# Designing a nanobody against an archaeal sensor protein

The target is an archaeal protein annotated as a bacterioopsin activator/sensor histidine kinase. The sequence used here may represent just one of its domains.

Target sequence: MTLRRDVLAAIDADRGAFRTRVSALIDEHDIDAVSVPTESDSPAVSAPAASDHPADRTEREAVLVDRVRALDDFPLGLTLTGPAYRDTPVVYVNRWFREWTGYALDELRGRNPRLFQAPDADADARADFREALSTWSTVTVELRNRRRDGTPFASRVSLRPLFGDAGTVTHWIAAQEPEPL

The binder is a nanobody of 125 residues, with three variable loops, CDR1, CDR2 and CDR3.

Starting binder sequence: QVQLVESGGGSVQAGGSLRLSCAASGRFLFALTVAWFRQAPGKERENVAVIRAFRDSTYYAESVKGRFTISRDNAKNTVYLQMNSLKPEDTAVYYCAATFRIYRNFNAPEKYSYWGQGTQVTVSS

A model of the two together, with the target as the first chain:
Amino acid sequence: MTLRRDVLAAIDADRGAFRTRVSALIDEHDIDAVSVPTESDSPAVSAPAASDHPADRTEREAVLVDRVRALDDFPLGLTLTGPAYRDTPVVYVNRWFREWTGYALDELRGRNPRLFQAPDADADARADFREALSTWSTVTVELRNRRRDGTPFASRVSLRPLFGDAGTVTHWIAAQEPEPL
Amino acid sequence: QVQLVESGGGSVQAGGSLRLSCAASGRFLFALTVAWFRQAPGKERENVAVIRAFRDSTYYAESVKGRFTISRDNAKNTVYLQMNSLKPEDTAVYYCAATFRIYRNFNAPEKYSYWGQGTQVTVSS
């Protein structure tokens, strides 16, 4: 099982399983485990007032963001987005990938991840992404991307749908292994 | 496809200093974990110092702790090894090595994907 697929599965894990899955993949892949949080590293967001009906997506999104942020120093790029019908807007990108690409988080939030793609990105790879998004399936593609300063790099990207309680895809998570060209 | 080129080796008397440089090709040094290794004649290659990707945390072999300093200059795309208080037992070929992965056992040579050609350091009594 590749590191990309193991990390995506950990982010998609059932309640309470995330830390166990991360510990296992750190051991299996011999990763320097410098950033796996304790329970206190999750933002202690006060529960919303009970009189309001907070959206399930808001609470689930907070959990997903905390999971990806726990992997800020993990040695691959992680991008969490919203659903395809909103053009997969970036919600969070781990620090490792922000540093690799040179983008600050506030430059990324709300934008479609195609912002990373080089102008000559492979049309077949883009078509494979579109098919996966429309069929709610996983995909792995190779892309040509660029840093904020224009420096090109290649990435092998795995994309996974994240299902909410209603059985629809509420988010997408991508894991990528960039390399210099 | 990262190329590493060492420089700065040479001969010095015991107690002297040298600064080794490791120039990396491309603009991704910030994302590389970089290590210095050394190999004396008839001995196994051993880790001397490591500087980790991004956060620049460092590790030193016990035999050089307090005397050697590893540092990174991302603008010059270069890693340095400042070697002070040199001893004859520091005589070796020094190699720069790098990897984009972060491993627990980063003092093992097989963890590194890219290697320089080496530079000779000779410390005379």
């Amino acid at each position: 099982m590749t590191l990309r697929r193991d990390v995506l599965a950990a982010i998609d894990a059932d309640r309470g399983a995330f830390r166990t899955r991360v510990s296992a993949l750190i051991d299996e892949h011999d990763i320097d485990a410098v950033s796996v949080p304790t329970e206190s590293d999750s933002p202690a967001v006060s529960a919303p007032a009970a009189s309001d009906h907070p959206a399930d997506r808001t609470e689930r999104e907070a959990v997903l963001v905390d999971r990806v942020r726990a992997l800020d120093d993990f040695p691959l790029g992680l991008t969490l987005t919203g659903p395809a019908y909103r053009d997969t807007p970036v919600v969070y990108v781990n620090r490792w990938f922000r540093e690799w690409t040179g983008y600050a988080l506030d430059e990324l939030r709300g934008r479609n991840p195609r912002l990373f793609q080089a102008p000559d990105a492979d049309a077949d790879a883009r078509a494979d992404f579109r098919e996966a998004l429309s069929t709610w399936s996983t995909v792995t593609v190779e892309l040509r991307n660029r840093r904020r300063d224009g420096t090109p790099f290649a990435s092998r990207v795995s994309l996974r749908p994240l299902f909410g309680d209603a059985g629809t895809v509420t988010h997408w998570i991508a894991a990528q292994e960039p390399e210099p060209l | 496809q990262v190329q590493l080129v060492e420089s700065g080796g040479g001969s010095v008397q015991a107690g002297g200093s040298l600064r080794l440089s490791c120039a990396a090709s491309g603009r991704f040094l910030f994302a590389l974990t970089v290590a210095w290794f050394r190999q004396a004649p008839g001995k196994e290659r051993e880790n001397v110092a490591v500087i980790r990707a991004f956060r620049d945390s460092t590790y030193y072999a016990e035999s050089v702790k307090g005397r050697f300093t590893i540092s990174r200059d991302n603008a010059k795309n270069t890693v340095y090894l400042q070697m002070n208080s040199l001893k004859p037992e520091d005589t070796a070929v020094y190699y720069c090595a790098a990897t984009f992965r972060i491993y627990r056992n980063f003092n093992a040579p097989e963890k590194y994907s890219y290697w320089g050609q080496g530079t000779q350091v000779t410390v005379s009594s």

Residues are numbered sequentially along each chain, without an antibody numbering scheme. The site on the target includes an acidic stretch from D27 to D32 and a neighboring surface formed by W96, E99, W100, R147 and P180.

All structures and effects here come from a prediction model and may not reflect real binding. Each candidate carries one substitution in the binder and is compared with the template, meaning the best design so far.

## The aromatic patch and the acidic stretch

Here's my read on F100W: probably a large loss in predicted affinity. In the template, the binder's F100 in CDR3 rests against the target's W100 and P180. With tryptophan there, the model cannot place the binder reliably. The larger double ring may not fit the space that phenylalanine occupies.

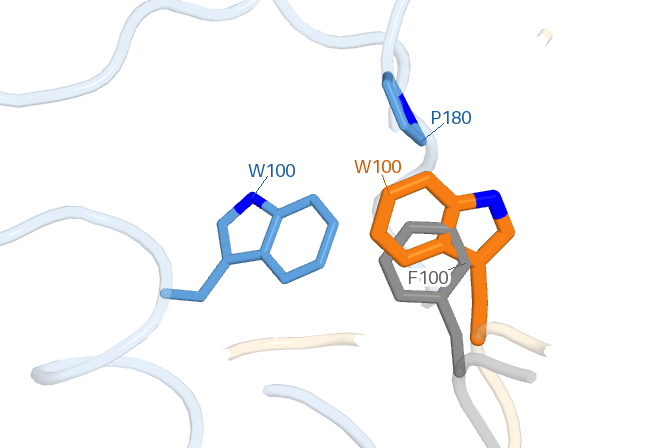
F100W beside the target's W100 and P180, with the old side chain in gray, the new one in orange and target residues in blue. Dashes in these pictures mark polar contacts in a single prediction; the description keeps to bonds found in a majority of the models.

Carrying F28Y, the binder is predicted to form an interaction that matches the template's. Its F28, in CDR1, lies against the target's W100, R147, T151, F153 and P180. Tyrosine keeps W100 and P180 and trades the rest for a hydrogen bond to the target's P152 backbone, while the binder's R52 settles against the target's D32. The gains and losses seem to cancel, and phenylalanine stays.

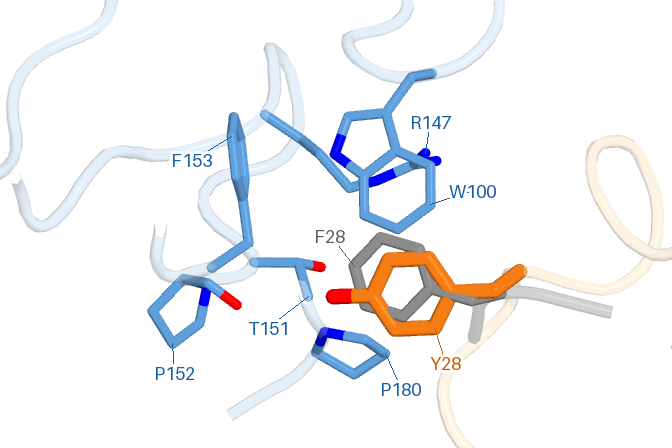
F28Y with the target's W100, R147, T151, P152, F153 and P180.

R104H on the target: a probable impairment, by prediction. The binder's R104, in CDR3, forms a salt bridge with the target's D27 and a backbone-to-backbone hydrogen bond with its D30. The histidine version has no dependable modelled position. Histidine is shorter and mostly uncharged at neutral pH, so it is likely a poor partner for this acidic stretch.

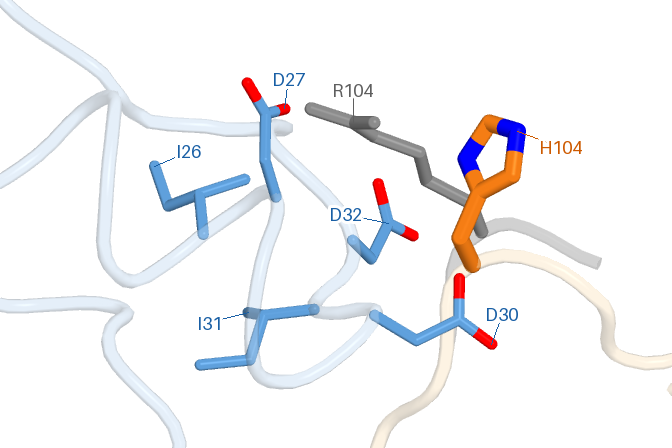
R104H with the target's I26, D27, D30, I31 and D32.

If the binder is edited by F30Y, it is expected to bind less strongly. Its F30, in CDR1, sits against the target's W100 and R147, and with tyrosine the arrangement of the complex becomes uncertain. The only addition is a hydroxyl group, which may lack room or a hydrogen-bonding partner here. The same addition is tolerated at binder position 28, so each ring has to be judged in its own setting.

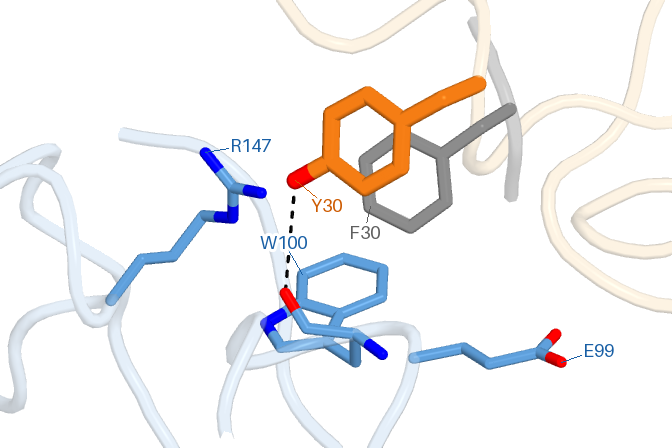
F30Y with the target's E99, W100 and R147.

My read on F100M is a probable drop in computed affinity. The model again finds no trustworthy placement, so there are no new contacts to compare with those phenylalanine makes to the target's W100 and P180. Methionine is hydrophobic, but flexible and without a flat face. Together with the tryptophan result, this suggests that both size and shape matter here. The starting design remains the template.

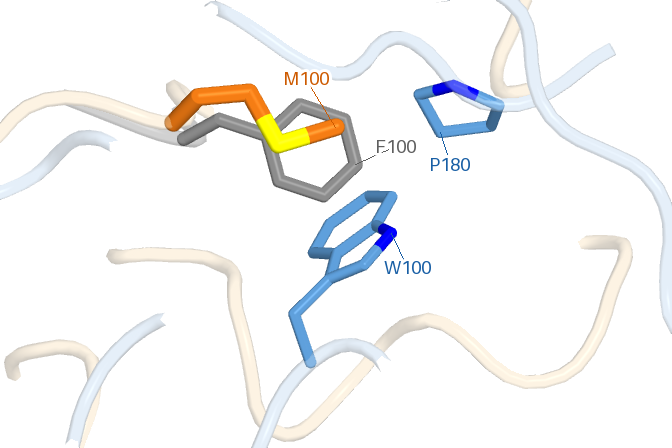
F100M with the target's W100 and P180.

## Loop contacts around the acidic residues

With I102P, the modelled interaction is stronger than the template's. The binder's I102, in CDR3, lies against the target's D32 and shares a backbone hydrogen bond with it. Proline keeps that bond, which it can accept through its carbonyl, and shifts its side-chain contact to the target's P75. Its ring also restricts the backbone, plausibly holding the loop in a shape suited to binding. This candidate becomes the template.

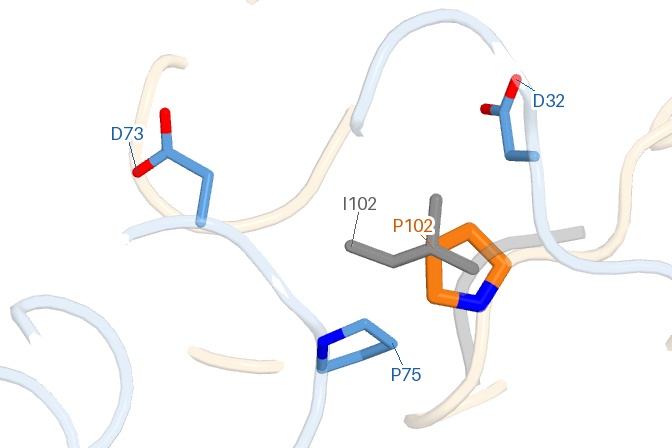
I102P with the target's D32, D73 and P75.

Y103L on the target: binding is predicted to suffer. The binder's Y103, next along CDR3, leans on the target's D30, whereas leucine only grazes D30 and D32. A broad ring with a polar tip probably covers this exposed, charged surface better than a shorter aliphatic branch does.

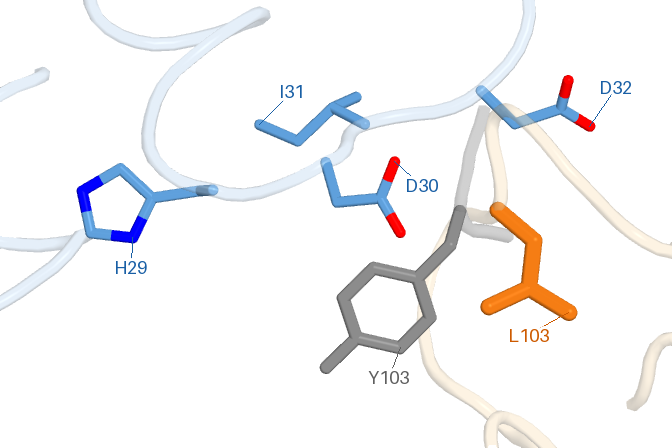
Y103L with the target's H29, D30, I31 and D32.

If the binder takes R55D, it is expected to bind far less strongly. In the current template, its R55 in CDR2 forms a salt bridge with the target's E99, though it also sits near the target's like-charged R95. With aspartate, no reliable complex emerges. Reversing the charge might seem to suit R95, but the shorter side chain probably gives up the bridge and faces repulsion from the target's E99 and D73.

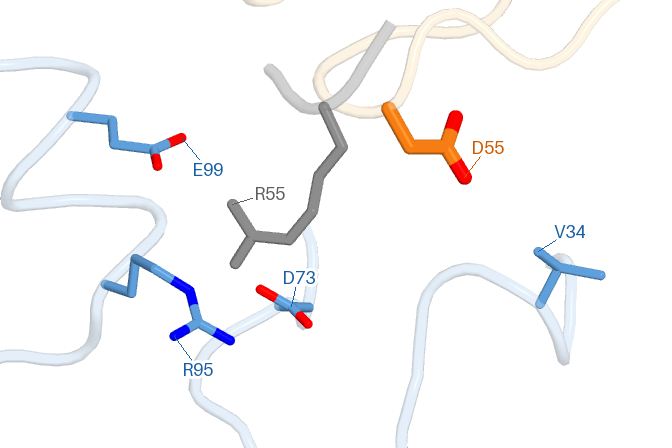
R55D with the target's V34, D73, R95 and E99.

Here's my read on R104K: probably no real difference in predicted affinity. Lysine preserves the salt bridge to the target's D27 and the backbone hydrogen bond to its D30, and lies along D30 and I31 where arginine lies along D27 and D30. Set beside the histidine result, this suggests that the position needs a long, positively charged side chain, and either will serve. The template keeps arginine.

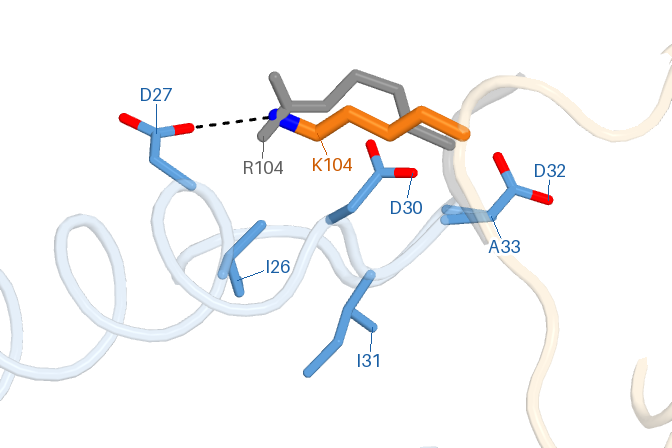
R104K with the target's I26, D27, D30, I31, D32 and A33.

Carrying F106K, the binder is computed to interact more strongly than the template does. Its F106, in CDR3, only brushes the target's D32, while lysine forms a salt bridge with it. The binder's R52 gives up its own bridge to D32 and hydrogen-bonds to that residue's backbone instead. The binder's V2 and R104 also gain contact with the target's P180 and I31, respectively. Replacing an underused hydrophobic ring with a complementary charge likely helps, as may these adjustments. F106K joins I102P in the template.

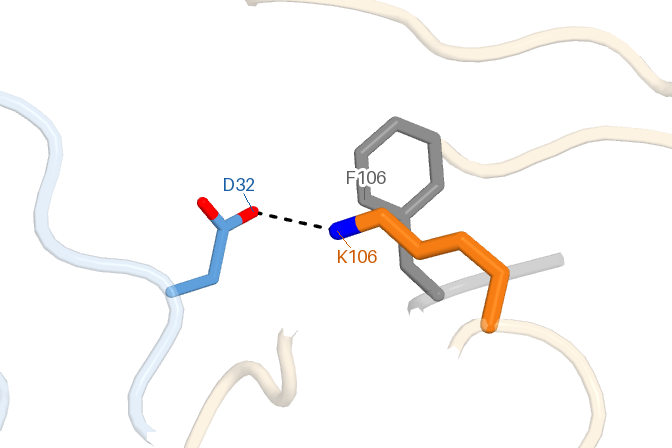
F106K with the target's D32.

## CDR1 and the margins of the interface

F28L on the target: a large predicted impairment. The binder's F28 now contacts the target's W100, R147, T151 and P180, and leucine keeps all of these except T151. That loss alone explains little, since tyrosine also gives up T151 at no net cost. More likely, the flat aromatic ring shared by phenylalanine and tyrosine fills this patch in a way leucine cannot.

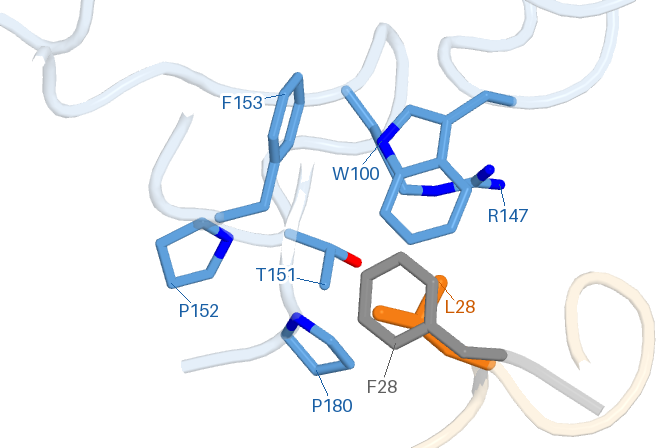
F28L with the target's W100, R147, T151, P152, F153 and P180.

If the binder is edited by A53G, it is expected to bind much more strongly. Neither alanine nor glycine at this CDR2 position makes steady contact with the target, so the contacts do not explain the result. One possibility is that glycine permits a backbone shape that better seats the neighboring F54, which faces the target's W96 and E99. A53G is carried forward with I102P and F106K.

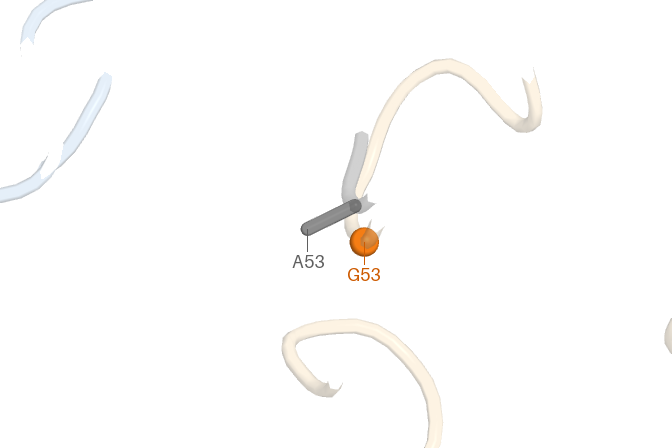
A53G, with no target residue close enough to be drawn.

My read on N105G is a steep fall in predicted affinity. The backbone of the binder's N105, in CDR3, hydrogen-bonds to the target's D30, but glycine leaves only a glancing contact. Other pairings disappear too: the binder's R27 loses its salt bridge to the target's D149, and its F54 and R101 lose contact with the target's W100 and I31, respectively. Glycine may loosen CDR3 enough to disturb how the whole binder sits.

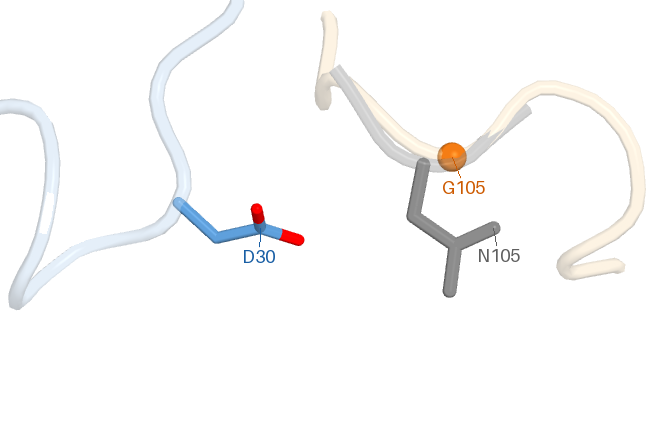
N105G with the target's D30.

With P109L, the modelled interaction is on a par with the template's. Neither side chain at this CDR3 position touches the target consistently. The binder's K111 loses its salt bridge with the target's D30 at no clear cost, which suggests that this bridge is dispensable. Proline is retained.

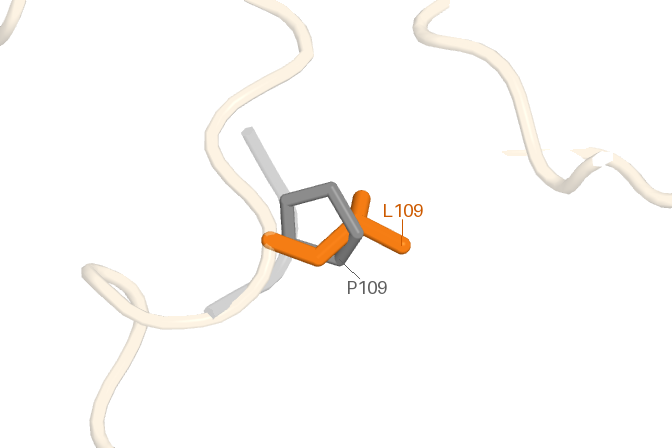
P109L, with no target residue close enough to be drawn.

S57Q on the target: probably a wash, going by the prediction. The binder's S57, in CDR2, has no steady partner, and the longer glutamine just reaches the target's V34. So faint a touch apparently adds little, and the template is unchanged.

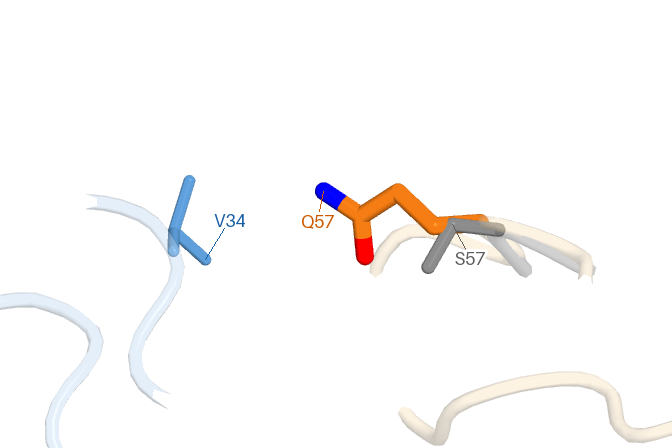
S57Q with the target's V34.

If the binder takes Y114D, it is predicted to bind less strongly. Its Y114, at the end of CDR3, makes light contact with the target's E179 and P180, while aspartate makes no lasting contact. Such a small change in contacts is an incomplete explanation. The new negative charge may be unwelcome near E179, or the tyrosine may help support the binder's own loop.

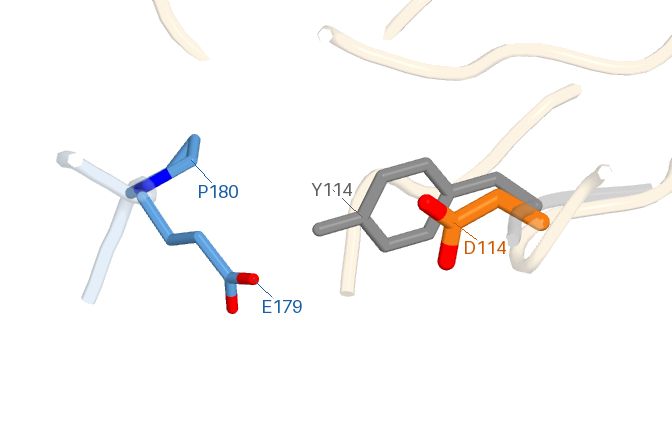
Y114D with the target's E179 and P180.

## CDR2 opposite the target's D32

Here's my read on R52W: probably a loss in computed affinity. The binder's R52 hydrogen-bonds to the backbone of the target's D32. Tryptophan both hydrogen-bonds to D32 and rests against it, and the binder's R101 gains contact with the target's P75. These added contacts do not account for the decline. A bulky, rigid ring may simply be awkward in this polar setting.

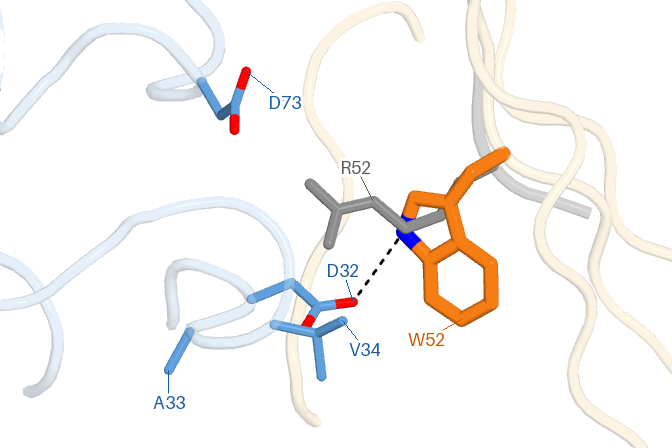
R52W with the target's D32, A33, V34 and D73.

Carrying R52Q, the binder is expected to interact about as strongly as the template. Glutamine replaces arginine's bond to the target's D32 backbone with a hydrogen bond of its own to that residue. Positive charge therefore seems unnecessary here, perhaps because the binder's K106 already pairs with D32 in the template. A flexible polar side chain appears sufficient, and arginine stays.

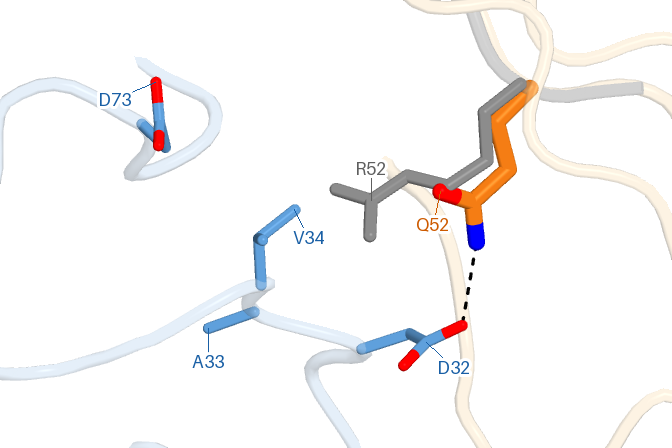
R52Q with the target's D32, A33, V34 and D73.

## The whole interface

The best design overall is A53G+I102P+F106K. Its interface is modelled with confidence, and it is predicted to bind far better than the starting design.

Final binder sequence: QVQLVESGGGSVQAGGSLRLSCAASGRFLFALTVAWFRQAPGKERENVAVIRGFRDSTYYAESVKGRFTISRDNAKNTVYLQMNSLKPEDTAVYYCAATFRPYRNKNAPEKYSYWGQGTQVTVSS

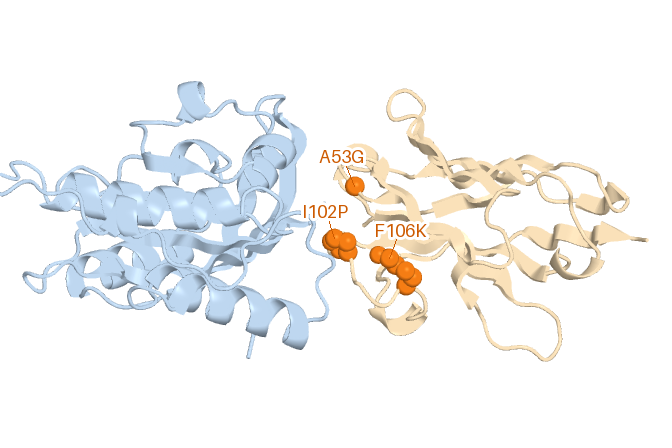
The whole final complex, with the target in pale blue, the binder in pale orange and the side chains that differ from the start as orange spheres.

Around the target's W100, R147 and P180, the predictions favor well-fitted aromatic rings. Binder positions 30 and 100 do best with phenylalanine among the residues tried, and position 28 accepts phenylalanine or tyrosine. The changes to avoid are aliphatic replacements at 28 and 100, a larger ring at 100 and an added hydroxyl at 30.

Along the target's D27, D30 and D32, the predictions favor positive charge and backbone hydrogen bonds from CDR3. That means arginine or lysine at binder position 104 and lysine at 106, supported by proline at 102, tyrosine at 103 and asparagine at 105. Histidine at 104, leucine at 103 and glycine at 105 all weaken predicted binding.

In the binder's CDR2, the predictions favor glycine at 53 and a flexible hydrogen-bonding side chain at 52, where tryptophan is best avoided. Binder positions 57 and 109 tolerate the substitutions tried. Aspartate is disfavored at binder positions 55 and 114, both near acidic target residues, where the original arginine and tyrosine are preferred.